# A nanobody against UPF0225 protein FHX52_1342

A tryptophan grouped with two tyrosines and a phenylalanine marked the binding site on the target, the UPF0225 protein FHX52_1342 from Actinomycetes.

Target sequence: MTLGGGSRVVPEGELCPCDSTLPYAACCGPLVAGERLASTAEQLMRSRYTAYAVGEALHGWRTWHPATRPERVTPDPATTWTGLTVLRVEGGGEDDETGVVEFVARWREPSAGRGARTGELHEVSRFGRRAGRWLYVDGDVG

Starting nanobody (VHH): DVQLQASGGGSVQAGGSLRLSCVASQNVFLSGDVGWYRQVPGSQRERVALIPSMAITYAGSVEGRFTISRDNAKNSIYLQMNNLKPEDSAVYYCRAKRRDEYWGQGTQVTVSS

Computed backbone of the complex, before any changes:
Amino acid sequence: MTLGGGSRVVPEGELCPCDSTLPYAACCGPLVAGERLASTAEQLMRSRYTAYAVGEALHGWRTWHPATRPERVTPDPATTWTGLTVLRVEGGGEDDETGVVEFVARWREPSAGRGARTGELHEVSRFGRRAGRWLYVDGDVG
Amino acid sequence: DVQLQASGGGSVQAGGSLRLSCVASQNVFLSGDVGWYRQVPGSQRERVALIPSMAITYAGSVEGRFTISRDNAKNSIYLQMNNLKPEDSAVYYCRAKRRDEYWGQGTQVTVSS
Repeated sequence: MTLGGGSRVVPEGELCPCDSTLPYAACCGPLVAGERLASTAEQLMRSRYTAYAVGEALHGWRTWHPATRPERVTPDPATTWTGLTVLRVEGGGEDDETGVVEFVARWREPSAGRGARTGELHEVSRFGRRAGRWLYVDGDVG
Repeated sequence: DVQLQASGGGSVQAGGSLRLSCVASQNVFLSGDVGWYRQVPGSQRERVALIPSMAITYAGSVEGRFTISRDNAKNSIYLQMNNLKPEDSAVYYCRAKRRDEYWGQGTQVTVSS
């Protein structure tokens, strides 16, 4: 039994919360665990979404660009993330220094019972490479 | 037009607690940069607690004493402020930013030693 924290263990073989259609272990899992670095801005963005979906706020903080990083980051307890759609990727490839990822993250209100409210976060996120690592800089929501 | 109405301020002794509320006339807290700022007269507004992207962030000066929360059913955000200090005295403003920026009118928090 695991007590405390906000993270959950993802069962072996479960599909990645980021809706890539890959198993978690073959998609965001190693990135969230800190075992591999993202090769592209899109991979980083998906791993950050997944980290927040499973309650691993440390991954979110670690991958935030130091120039824009807040002092403390926590998961939003009002939100259960239920899906992700990547709409557009500009740059952010393995040889790029910057990248942009536009996405929609879907959510629902936790523990509200049947018929819980749902909604979306639509964001155009900016990423930069620093010392070989992709990092989230900031984004435009709307 | 979107209107944000902040409330819940007041006077309290150091070590006390207050809970601020901000109600929006439209659903602007679900899809934008949202949060709380504060301002002491003669200074710039300071970020206190924000919900940027998929995360909640806090200023270092509040060091775990404040908690932002959201009630999607009521188009509302809240700021729970515990263990208040005199330096937390300020006017607190809620903000929502999408394409346009919206501010609440502010609510005064006064913490006496």

Numbering is sequential along each chain, with no antibody scheme. At the start, binder Met54 in CDR2 lay against that aromatic group, the target's Trp81, Tyr49, Tyr52 and Phe103. Binder Ile56 and Tyr58 made main-chain hydrogen bonds with target Thr74 and Arg72, and Leu30 in CDR1 rested on target Trp107.

Each mutation was made in the binder, using the best design so far as the parent. All structures and effects here are model predictions, untested by experiment.

## 1. Ser31 to Thr

Following Ser31 to Thr in CDR1, the predicted complex was about as stable as before. Serine had grazed target Glu120, Val141 and Gly142, and threonine grazed only Glu120. The added methyl apparently found nothing to hold, and serine stayed.

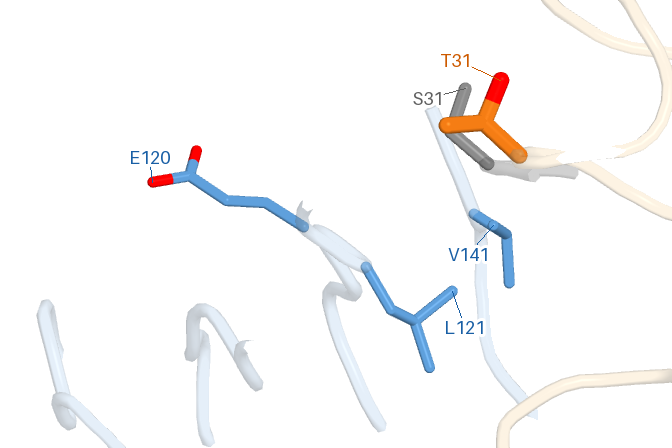
Ser31 to Thr, with the old side chain gray, the new one orange, and target Glu120, Leu121 and Val141 blue. Each close-up shows one of several predicted models, with close polar atoms joined by dashes; the text goes by what most predictions agree on, which may be fewer bonds.

## 2. Met54 to Leu

With Met54 changed to Leu, modelled binding was stronger than the parent's. Leucine kept all four aromatic partners, reached target Leu121 and added a backbone hydrogen bond to target Trp81. Its branched, less flexible side chain probably fitted this hydrophobic pocket better, and it was carried forward.

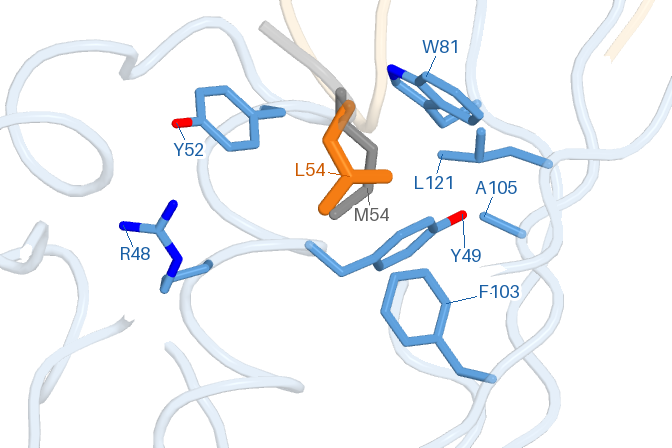
Met54 to Leu among target Tyr49, Tyr52, Trp81, Phe103 and Leu121.

## 3. Ser53 to Gly

The predicted affinity conferred by Ser53 to Gly in CDR2 exceeded the parent's. Serine's hydrogen bond to target Glu123 gave way to glancing contacts with target Trp81, Leu121, Glu123 and Val141. Extra room or backbone freedom may have outweighed that bond. Glycine was kept.

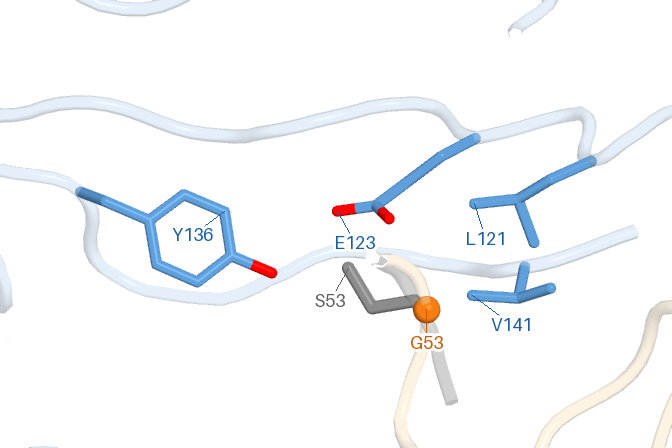
Ser53 to Gly beside target Leu121, Glu123 and Val141.

## 4. Leu54 to Phe

Leu54 to Phe was predicted to be strongly destabilizing for binding. Leucine had nestled among the target's aromatics, but this mutant could not be placed reliably. The rigid ring was perhaps too bulky for the pocket, and leucine remained.

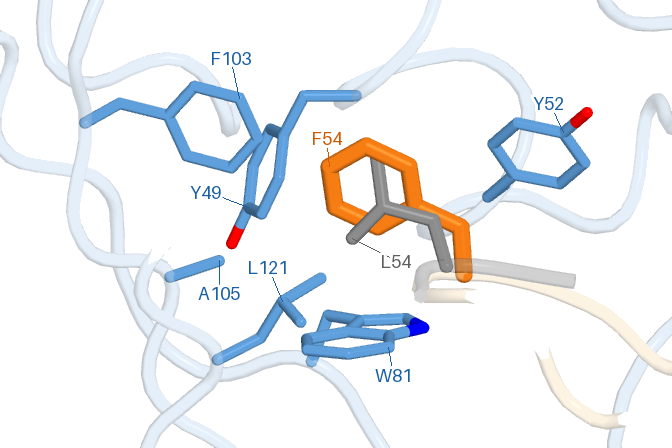
Leu54 to Phe among target Tyr49, Tyr52, Trp81 and Phe103.

## 5. Ile56 to Leu

Modelling suggested that, upon mutation of Ile56 to Leu, the binder gained affinity. Both isomers bonded to the backbone of target Thr74 and lay against target Asp76. Binder framework residues Arg70 and Asn72 lost hydrogen bonds to target Thr79 and Arg117, respectively. The contacts did not explain the gain, but this mutant became the parent.

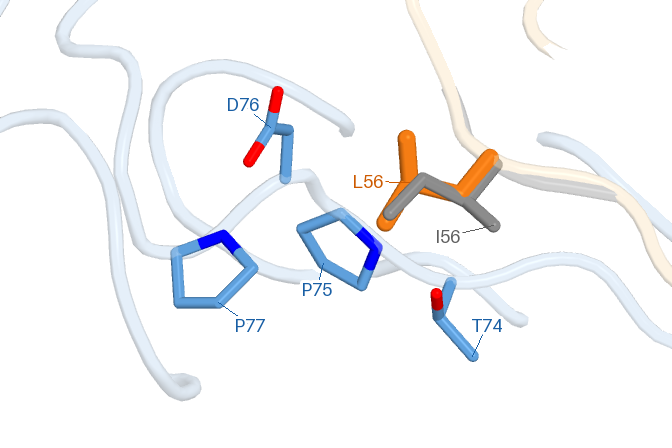
Ile56 to Leu alongside target Thr74 and Asp76.

## 6. Thr57 to Val

After Thr57 to Val in CDR2, the computed complex was less stable. Valine kept threonine's contacts with target Trp64 and Pro70 and added target Val73. Since the two side chains are similar in shape, the hydroxyl probably contributed something, and threonine stayed.

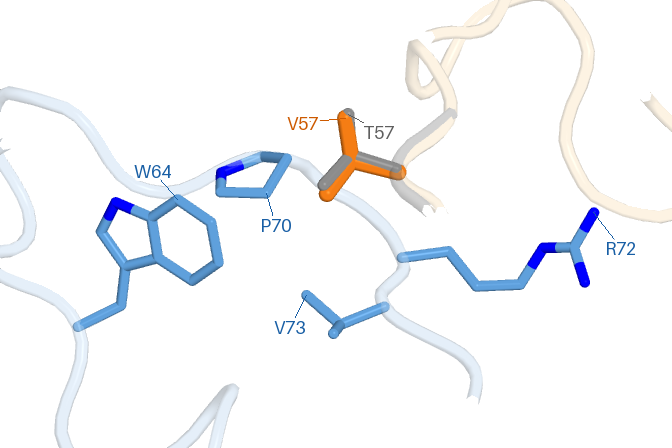
Thr57 to Val near target Trp64, Pro70 and Val73.

## 7. Tyr58 to Val

With Tyr58 to Val in CDR2, predicted binding was far weaker. Tyrosine had both bonded to the backbone of target Arg72 and leaned on that residue, whereas the mutant found no convincing binding mode and was dropped. Valine was probably too short to replace the ring.

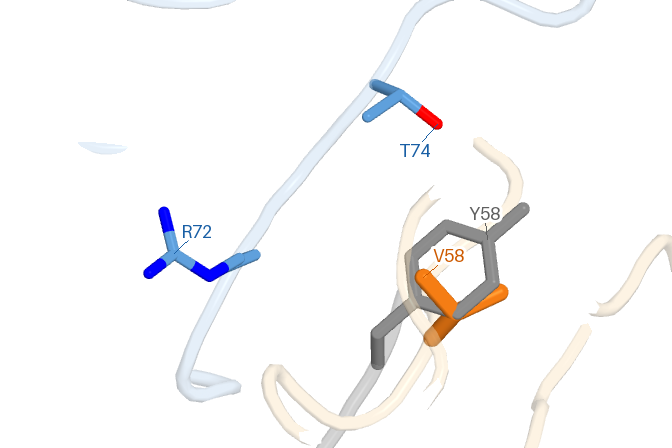
Tyr58 to Val beside target Arg72 and Thr74.

## 8. Thr57 to Tyr

The affinity computed for Thr57 to Tyr trailed the parent's by a wide margin. No dependable complex emerged, perhaps because threonine's place against target Trp64 and Pro70 could not take a large ring. The parent stood.

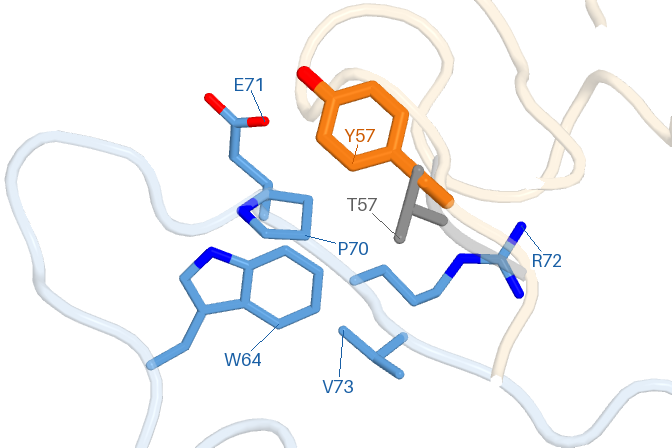
Thr57 to Tyr near target Trp64, Pro70 and Arg72.

## 9. Gly53 to His

Gly53 to His came out as severely destabilizing in the model. Where glycine had made only light contact, histidine pressed on target Phe103, Glu123 and Tyr136 and hydrogen-bonded to the glutamate. Crowding or loop strain may have cost more than these contacts returned, and glycine stayed.

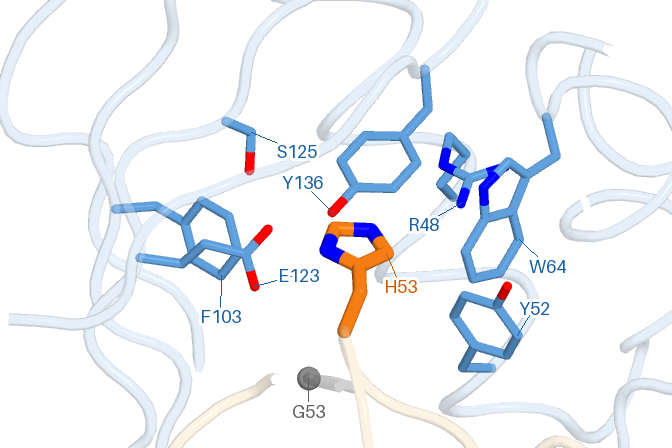
Gly53 to His among target Phe103, Glu123 and Tyr136.

## 10. Gly53 to Lys

Modelling indicated that Gly53 to Lys cost the binder much of its affinity. Lysine lay against target Leu121, Glu123 and Val141, which glycine had only brushed. Even a neighbouring opposite charge apparently could not pay for the bulk, and the mutant was set aside.

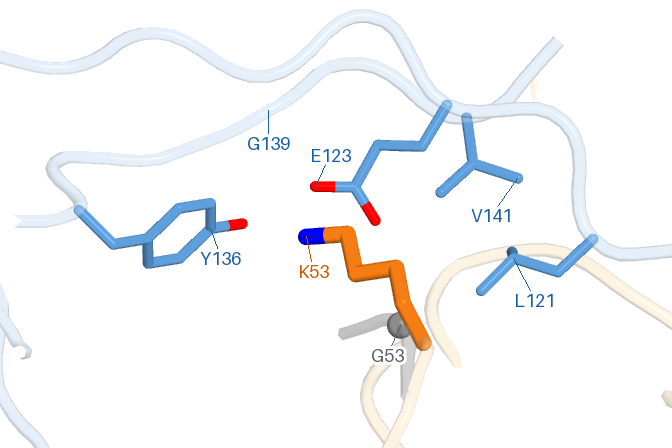
Gly53 to Lys beside target Leu121, Glu123 and Val141.

## 11. Ser31 to Asn

Following Ser31 to Asn, the predicted complex was more stable. Serine had only skimmed target Val141 in this parent, while asparagine met target Trp107 and Glu120, hydrogen-bonding to the tryptophan and to the glutamate's backbone. The amide seemingly reached partners that serine and threonine could not, and it was adopted.

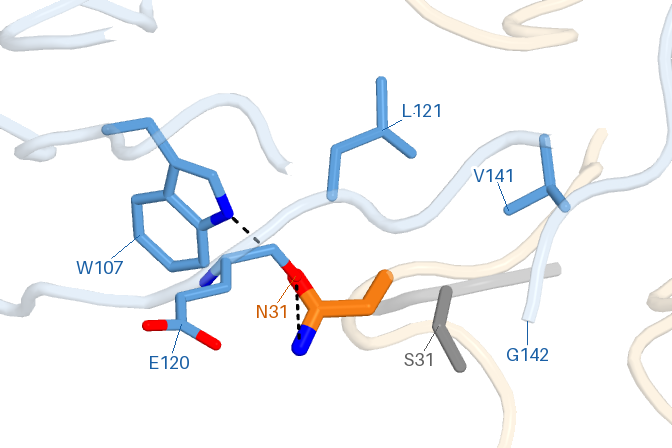
Ser31 to Asn near target Trp107, Glu120 and Val141.

## 12. Thr57 to Ser

With Thr57 to Ser in place, binding was expected to be much weaker. Serine held target Pro70 but lost Trp64. Binder Asn31 also let go of target Trp107, and binder Tyr58 lost a main-chain bond it had acquired with target Glu71. Threonine, whose methyl probably helped seat the loop, was retained.

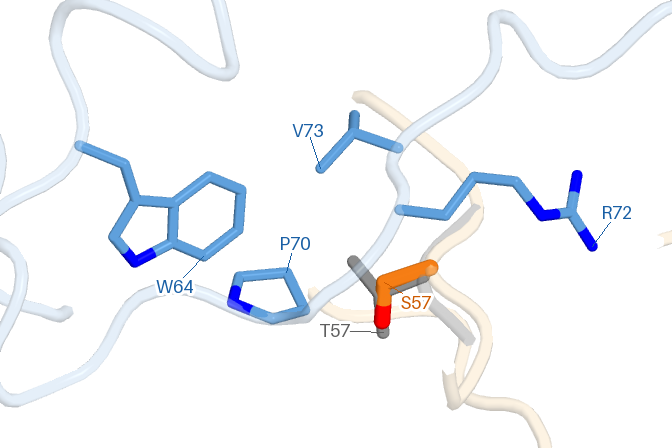
Thr57 to Ser near target Trp64 and Pro70.

## 13. Tyr58 to Thr

The predicted affinity with Tyr58 to Thr fell far below the parent's. Threonine kept the main-chain bond to target Arg72 but lost the packing there and the bond to target Glu71, while binder Asn31 no longer rested on target Trp107. This again pointed to a role for the ring, and tyrosine stayed.

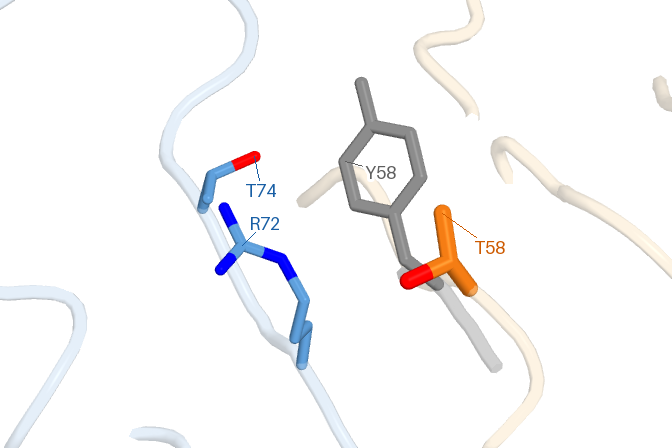
Tyr58 to Thr beside target Arg72 and Thr74.

## 14. Gly53 to Leu

Gly53 to Leu was computed to be highly destabilizing for binding. The mutant had no trustworthy placement and was discarded. Glycine's spot near target Leu121 and Glu123 seemed no more open to hydrophobic bulk than to polar bulk.

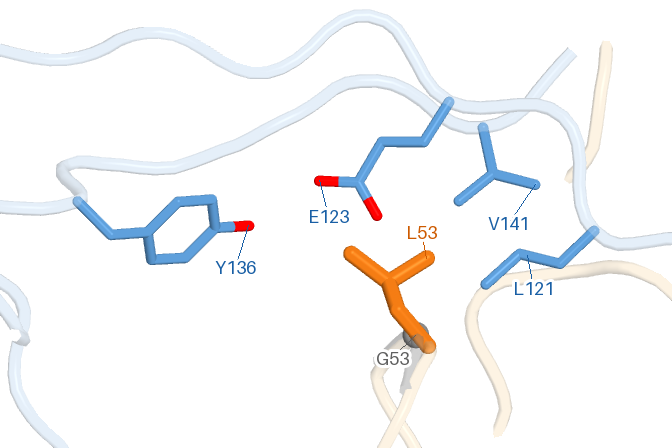
Gly53 to Leu beside target Leu121, Glu123 and Tyr136.

## 15. Gly32 to Ala

Modelling suggested that Gly32 to Ala in CDR1 raised affinity. Both residues only grazed target Val141, but neighbouring binder Asn31 traded its hold on target Trp107 and the Glu120 backbone for a hydrogen bond to the backbone of target His122. Alanine may have acted by reshaping or stiffening the loop, and it was carried forward.

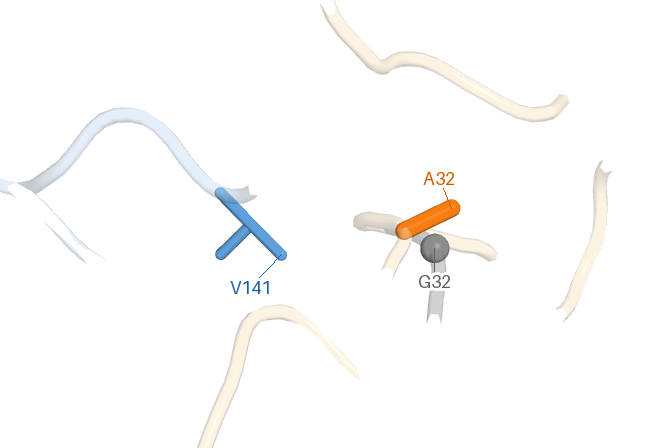
Gly32 to Ala near target Val141.

## 16. Ala55 to Ser

After Ala55 to Ser in CDR2, the modelled complex was far less stable. Alanine had sat against target Tyr52, whereas the mutant's position was uncertain. A hydroxyl was probably costly to bury against that ring, and alanine remained.

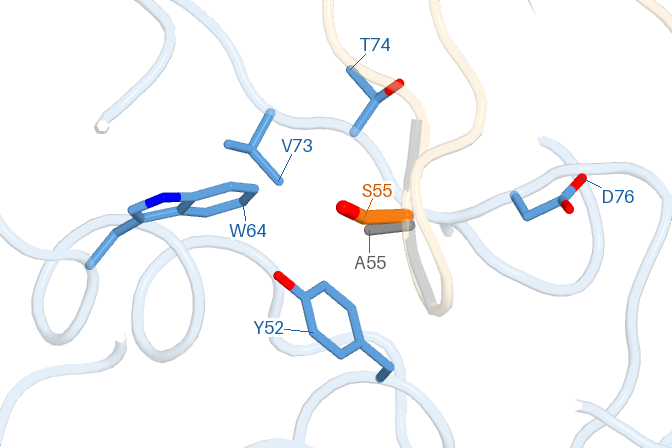
Ala55 to Ser near target Tyr52, Trp64 and Val73.

## 17. Leu56 to Ile

With Leu56 returned to Ile, predicted binding was far weaker than the parent's. Contacts with target Thr74 and Asp76 persisted, but binder Leu54 lost its backbone hydrogen bond to target Trp81. Branching close to the main chain may have suited this loop less well. Leucine stayed.

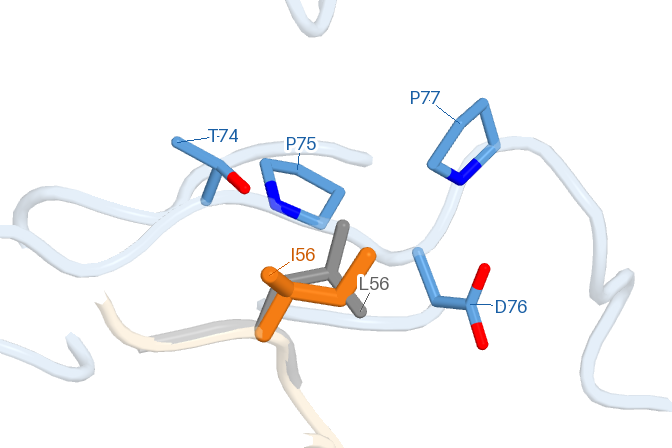
Leu56 to Ile alongside target Thr74 and Asp76.

## 18. Gly53 to Ile

The affinity expected from Gly53 to Ile lagged far behind the parent's. Glycine had fitted lightly beside target Leu121 and Glu123, but isoleucine gave no credible complex, presumably for lack of room. Glycine was retained.

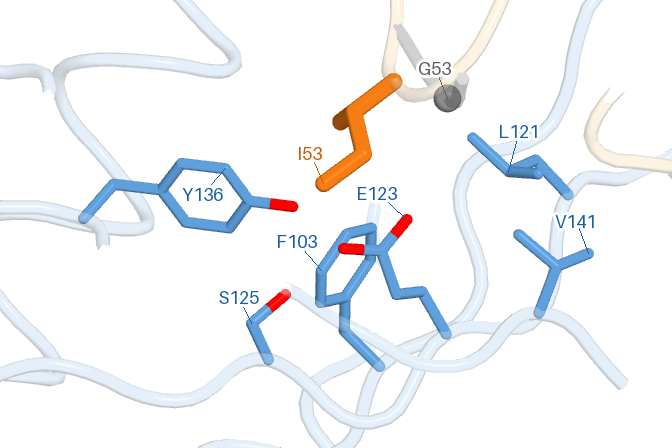
Gly53 to Ile among target Phe103, Leu121, Glu123 and Tyr136.

## What the target wants from a binder

The best design came from mutant 15 and combined Ser31 to Asn, Gly32 to Ala, Ser53 to Gly, Met54 to Leu and Ile56 to Leu. It was predicted to bind far better than the starting nanobody, with a confidently modelled interface.

Final sequence: DVQLQASGGGSVQAGGSLRLSCVASQNVFLNADVGWYRQVPGSQRERVALIPGLALTYAGSVEGRFTISRDNAKNSIYLQMNNLKPEDSAVYYCRAKRRDEYWGQGTQVTVSS

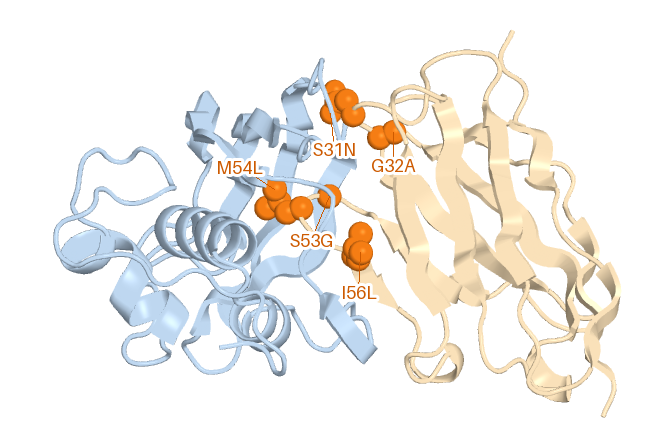
The final complex, with the target pale blue, the binder pale orange and side chains that differ from the start as orange spheres.

The predictions favored an interface carried by CDR2, with glycine at binder position 53, leucine at 54 in the target's aromatic pocket, and alanine at 55 against target Tyr52. Along the target's backbone from Glu71 to Thr74, they favored main-chain pairing through binder Leu56 and Tyr58, with the tyrosine resting on target Arg72. Between these, binder Thr57 lay on target Trp64 and Pro70 and seemed to need both its methyl and its hydroxyl.

In CDR1, the models preferred an amide at 31 that could reach the target's backbone, followed by alanine at 32. Binder Leu30, Asn72 and Ala73 contacted target Trp107, Glu109 and Arg117, respectively, but were never varied.

The predictions argued against bulk at binder position 53, rings at 54 or 57, a hydroxyl at 55, isoleucine at 56 and short side chains at 58. Extra contacts alone did not ensure better predicted binding, and the gains all came from small changes in size or shape.